Designing a minibinder against a Sphingobacteriaceae phosphohistidine phosphatase

The binder, 73 residues long, covers a patch of helices and adjoining loops on a phosphohistidine phosphatase from Sphingobacteriaceae. All structures and binding effects described here are computed, not measured.

Target, possibly one domain of the enzyme: MILEVGANKEITMIKDLFLIRHAESNHPSGVKDFDRPLNDKGYMEAREMSDKLANYKLQPELLISSPAKRALSTATIFAEKLHIPAHQIQPENMIYEANASLLLPIINYLPEQYNRVALFGHNPGITEFAGYLSGTYIRNIPTAGIIHIRFTTEWKMISAGSGEIKWEAST

Starting binder: QLPFSFLTEENIKKFLKAIKLIVEELDKGNENYAEILKKIFKSLGDDSSEFLDVFPFSLYNVFSYLVKKRRER

Folding the sequences together gives this model.
Amino acid sequence: MILEVGANKEITMIKDLFLIRHAESNHPSGVKDFDRPLNDKGYMEAREMSDKLANYKLQPELLISSPAKRALSTATIFAEKLHIPAHQIQPENMIYEANASLLLPIINYLPEQYNRVALFGHNPGITEFAGYLSGTYIRNIPTAGIIHIRFTTEWKMISAGSGEIKWEAST
Amino acid sequence: QLPFSFLTEENIKKFLKAIKLIVEELDKGNENYAEILKKIFKSLGDDSSEFLDVFPFSLYNVFSYLVKKRRER
């Protein structure tokens, strides 16, 4: 008989955020920044890094992404590898060209039912955000790079230095 | 961005004191922003949590910029 007297049966205060920089992109002539596609190296990076995340001990259950083509394409490759339906990728206009100050409210308003979330974004904002959240200096997140940050609080309470980096991966 | 109504003389003084603390800690070789932030809280007293909720990125951006520039020297 399992007895859980005195234990909080809902440890929903643990939140895991995966900050992922979009993979390498191209800039074909006549293509607006928003519409820049991944290049061949970018597709290879996204496949490799999605495989690393799929083999990690924790996987995101929700993917949110900048709506820019390069970020959505990266997120789509990750979603396929993680067996997450493409319709569960949530585009968020505010991520496009966001600095850390615009990224924080996005995290603070995440639905509390999700405990593991990946955000696909852009430098320099995503690198700055990772440093802000962890309370450390981070020089750079490379293309398709992943930083896993863990928090012991609700999404709405996440603030400066409130997270601990648990894993960093790159190609 | 902050509204101008929050740029009170009191809040500006707190921001400048926080920046001074960041510089002092960096001069000691401390690049742990989480520790520096705790020291800022202690220095500013009980009113500091509301202040820091309004300036969270400005202080981090100052810290990050200074670390970057010091490493380039």

At the outset, binder Y33 in helix 2 lies against target G135. From helix 3, F57 covers target A100, S101, L104 and Y132; Y60 rests on G131 and Y132 and hydrogen-bonds to the T136 backbone; and V67 and R71 meet Y137. Every change is in the binder, and each mutant is compared with the parent sequence, the best design so far.

Which way does affinity move with Y to F at position 33 and A to K at position 34, in helix 2?

Prediction: Upward. F33 retains the packing and backbone-to-backbone hydrogen bond with target G135, neither of which needs a hydroxyl. A34 only grazes G135, whereas the longer K34 reaches target G161. Either change could be responsible, and both enter the parent sequence.

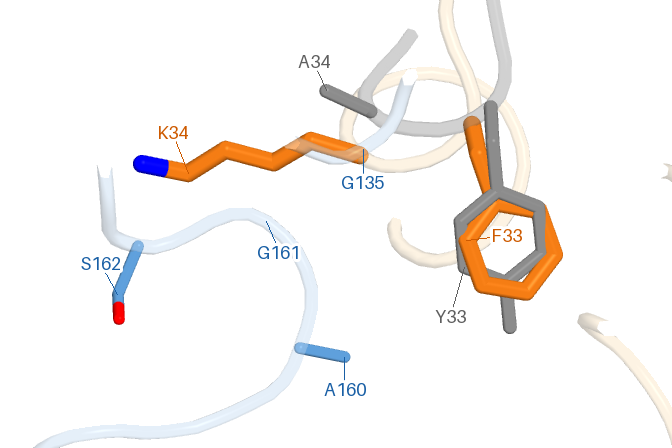
Y to F at position 33 and A to K at position 34 near target G135 and G161, with old side chains gray, new ones orange and target residues blue. Each close-up shows one of several predicted models, with close polar atoms joined by dashes; the description keeps to bonds found in a majority of the models.

Would Q to L at position 1, E to R at position 31 and F to Y at position 33 be a gain or a loss?

Prediction: A large loss. Loop residues Q1 and E31 only brush the target, at N99 and S101 and at G135 respectively, while F33 sits against G135. The mutant has no reliable modelled placement, and the cause is unresolved.

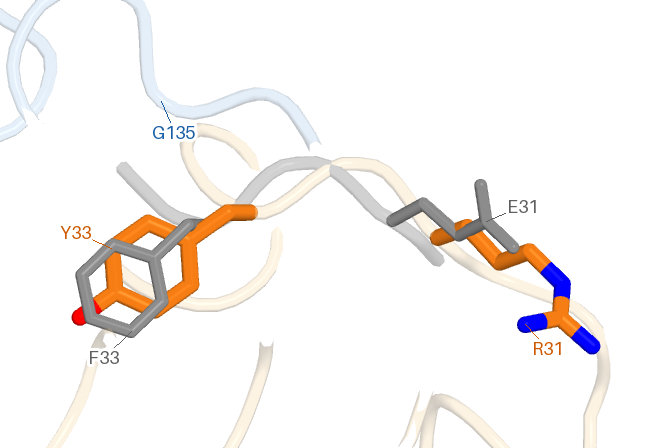
F to Y at position 33 and E to R at position 31, beside target G135.

Statement: K to E at position 68, in helix 3, would impair recognition. True?

Prediction: True, recognition suffers. K68 lies on target Y137, and with glutamate the binder's position becomes uncertain. A shorter, negatively charged side chain probably suits that aromatic ring less well.

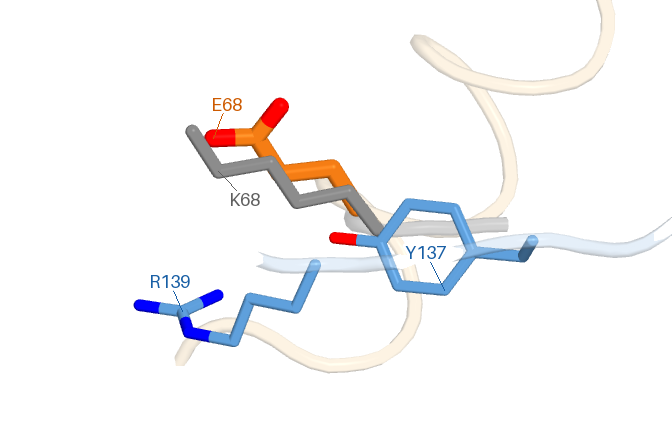
K to E at position 68, with target Y137 and R139.

Does K to Y at position 34 push affinity up or down?

Prediction: Down. The parent's lysine rests on target G161, but the mutant finds no convincing fit. A bulky ring may adapt to this loop less easily than a flexible chain.

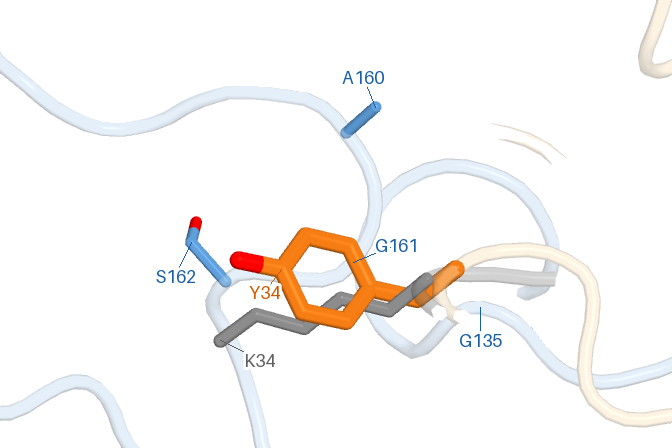
K to Y at position 34, near target G135, A160, G161 and S162.

Does Y to H at position 60 with R to F at position 71, both in helix 3, help or hurt?

Prediction: It hurts badly, leaving no dependable binding arrangement. Histidine may be too short to copy Y60's packing on target G131 and Y132 and its bond to the T136 backbone. However, R71's contact with Y137 is altered too.

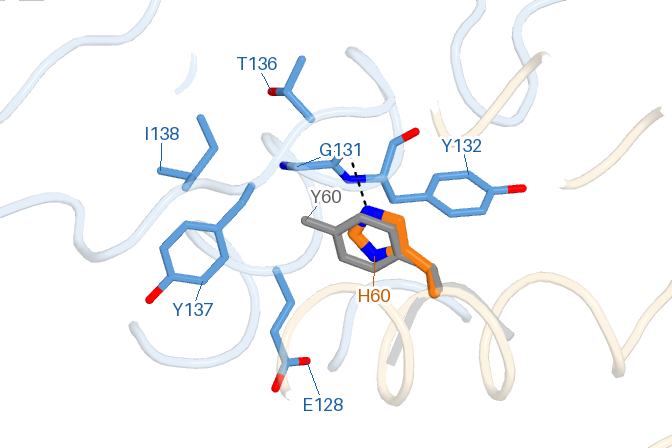
Y to H at position 60, with target G131, Y132 and T136.

Where does affinity go with E to N at position 31, F to L at position 33 and L to E at position 37?

Prediction: Sharply downward, with the complex poorly defined. The ring against target G135 is gone, and L37, which skims target A160, becomes charged. Either could matter, as could the loss of E31 near G135.

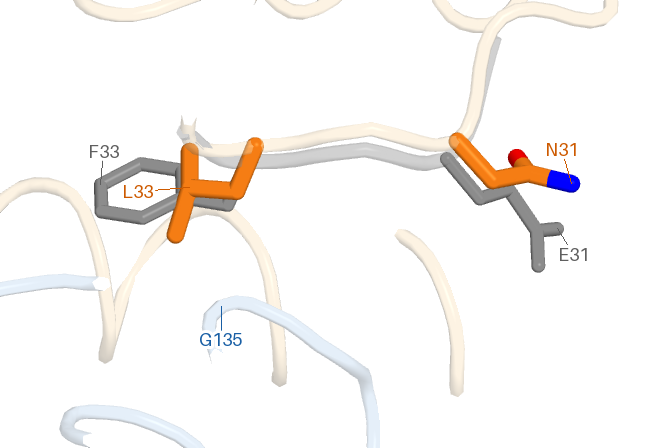
F to L at position 33 and E to N at position 31 near target G135, overlaid on the parent's pose.

Is S to M at position 64, in helix 3, a gain or a loss?

Prediction: A large loss. Serine only just reaches target Y137, and the methionine mutant cannot be placed with confidence. There is probably too little room here for a long side chain.

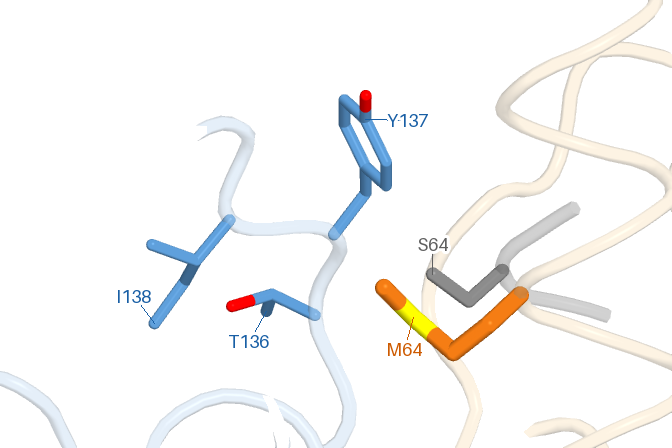
S to M at position 64, beside target T136, Y137 and I138.

Statement: F to Q at position 57, Y to T at position 60 and K to Q at position 68 would impair recognition. True?

Prediction: True, and severely. The rings covering target A100, L104, G131 and Y132 give way to smaller polar groups, and the lysine on Y137 goes too. Lost nonpolar packing could explain why no clear complex emerges.

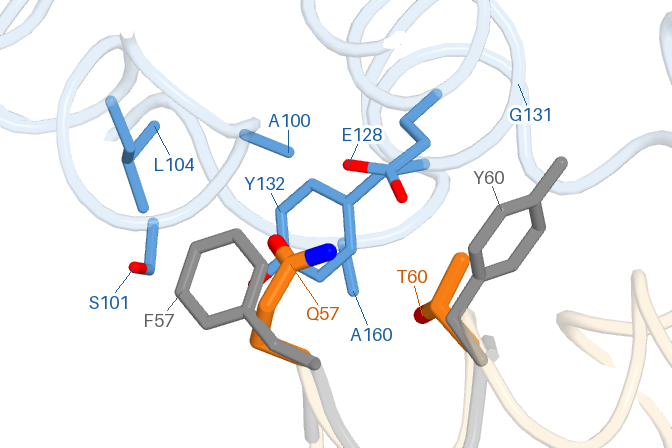
F to Q at position 57 and Y to T at position 60 near target A100, L104 and Y132, overlaid on the parent's pose.

Would you expect P to S at position 56, in helix 3, to raise or lower affinity?

Prediction: It raises it greatly. Proline makes only glancing contact with target Y132, whereas serine hydrogen-bonds to it. That bond is the likely source of the gain, though removing proline may also relax the backbone. S56 joins the parent sequence.

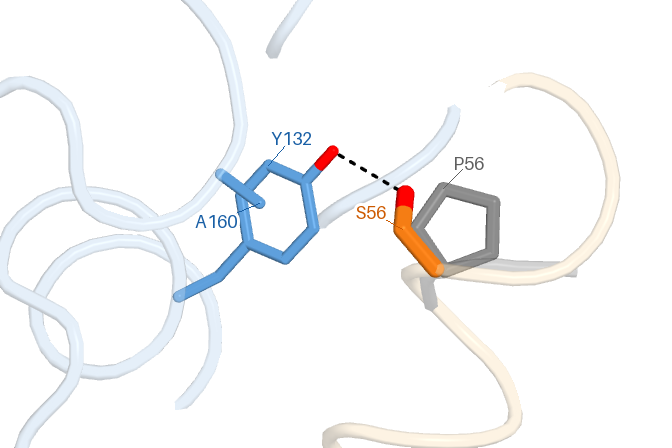
P to S at position 56, with target Y132 and A160.

Does R to L at position 71 help or hurt?

Prediction: Neither. Leucine rests on target Y137 as arginine does, suggesting that this contact does not need a charge. The parent keeps R71.

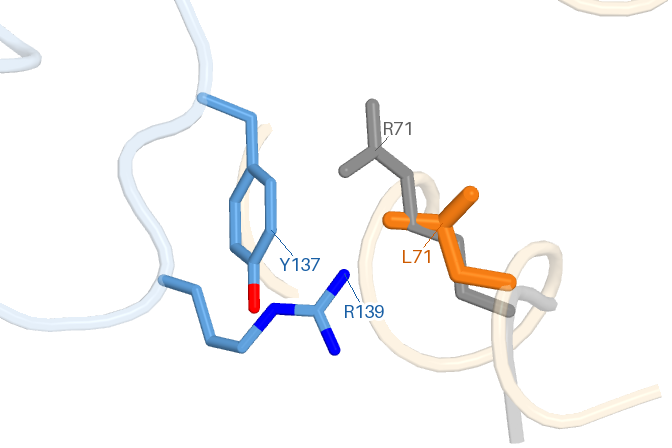
R to L at position 71, with target Y137 and R139.

How does affinity shift with F to L at position 33, Y to S at position 60 and N to I at position 61?

Prediction: Steeply downward, with no trustworthy pose. The rings on target G135 and Y132 are removed, and isoleucine cannot reproduce N61's side-chain hydrogen bond to target E128. The share of each change is unknown.

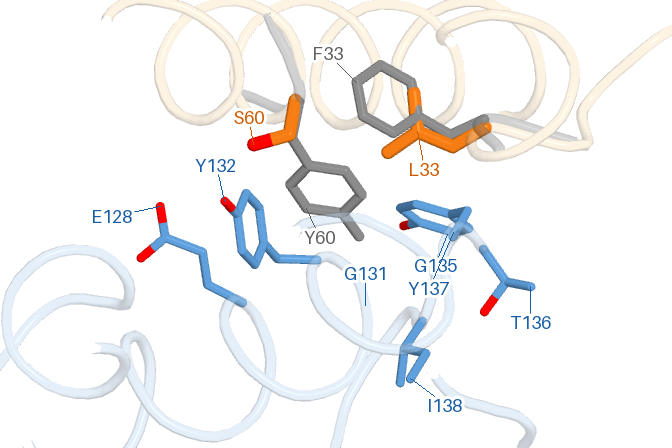
Y to S at position 60 and F to L at position 33 near target Y132, G135 and T136, overlaid on the parent's pose.

Would F to I at position 57, N to R at position 61 and S to A at position 64 bring a gain or a loss?

Prediction: A gain. I57 gives up target L104 but still covers A100, S101 and Y132. R61 replaces a hydrogen bond to target E128 with a salt bridge and packing, and also hydrogen-bonds to S101. The small A64 settles against Y137. The charge pairing is an appealing explanation, but no change is tested alone. All three pass into the parent sequence.

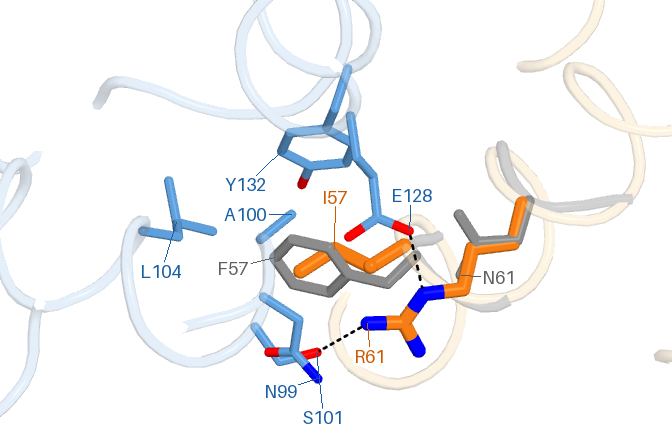
F to I at position 57 and N to R at position 61, with target A100, S101, L104, E128 and Y132.

Statement: K to R at position 34, Y to W at position 60 and K to Y at position 68 would impair recognition. True?

Prediction: True, it weakens. R34 adds hydrogen bonds to the backbone of target G161 and G163, Y68 stays on Y137, and binder L37 meets A160. W60 spreads onto G135, T136 and Y137 but loses E128 and the hydrogen bond to T136, while binder F63 leaves Y137. These losses may outweigh the new contacts.

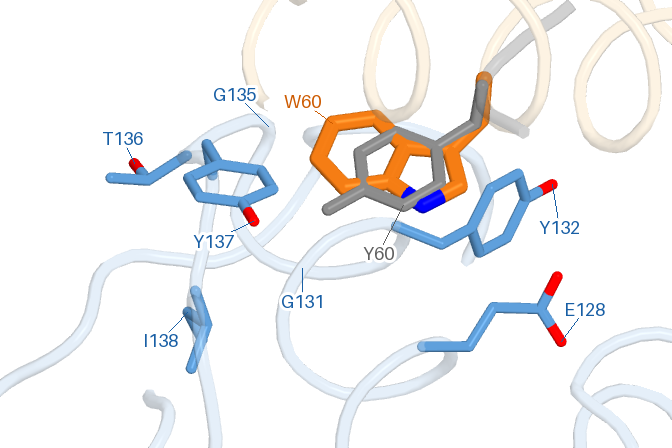
Y to W at position 60, among target E128, G131, Y132, T136 and Y137.

Do I to V at position 57, F to Q at position 63 and K to R at position 68 push affinity up or down?

Prediction: Far down. V57 and R68 keep their predecessors' partners, and binder F33 gains target Y132 and A160. But Q63 has no lasting contact where phenylalanine lay on Y137, and R61 loses its bond to S101. Losing the ring at 63 is a plausible, unproven cause.

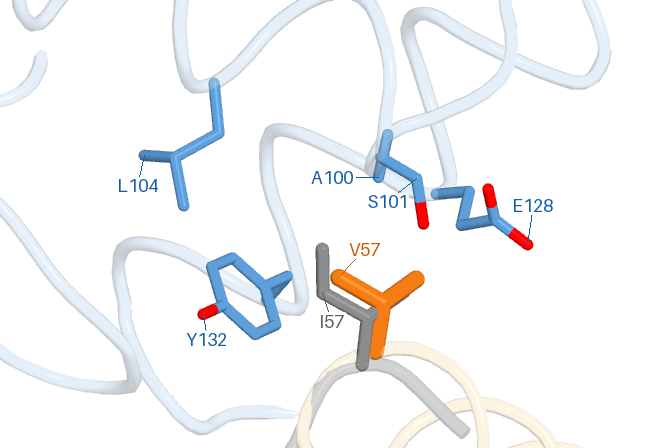
I to V at position 57, with target A100, S101 and Y132.

Does K to E at position 34 with Y to F at position 60 help or hurt?

Prediction: It hurts greatly, and the binder's placement is uncertain. The charge beside target G161 is reversed, and F60 lacks the hydroxyl that presumably bonds to the T136 backbone. Either may be to blame.

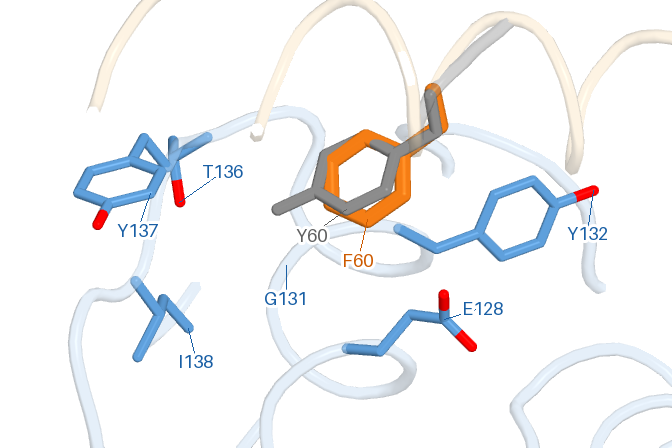
Y to F at position 60 near target Y132 and T136, overlaid on the parent's pose.

The best design overall carries F33, K34, S56, I57, R61 and A64. It is predicted to bind far better than the start, with a confidently modelled interface.

Final binder: QLPFSFLTEENIKKFLKAIKLIVEELDKGNENFKEILKKIFKSLGDDSSEFLDVFSISLYRVFAYLVKKRRER

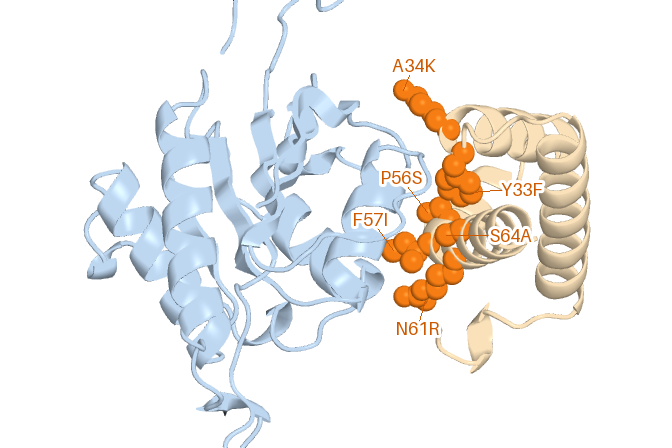
The final complex, with the target pale blue, the binder pale orange and side chains differing from the start as orange spheres.

What does this target want from a binder? The predictions favor serine at binder position 56 to bond with target Y132, and tyrosine at 60 to cover G131 and Y132 and reach the T136 backbone. They also favor phenylalanine at 33 against G135, lysine at 34 on G161, a nonpolar side chain at 57 over A100, and arginine at 61 opposite E128. Apart from serine 56, these preferences rest largely on combined changes. Around target Y137, the favored binder residues are F63, a small side chain at 64, V67 and K68, with arginine or leucine at 71.

The clearest things to avoid are methionine at 64, glutamate at 68 and tyrosine at 34, each predicted to weaken binding on its own. Every mutant that replaces Y60 or F33 is also predicted to bind less well, though always alongside other changes.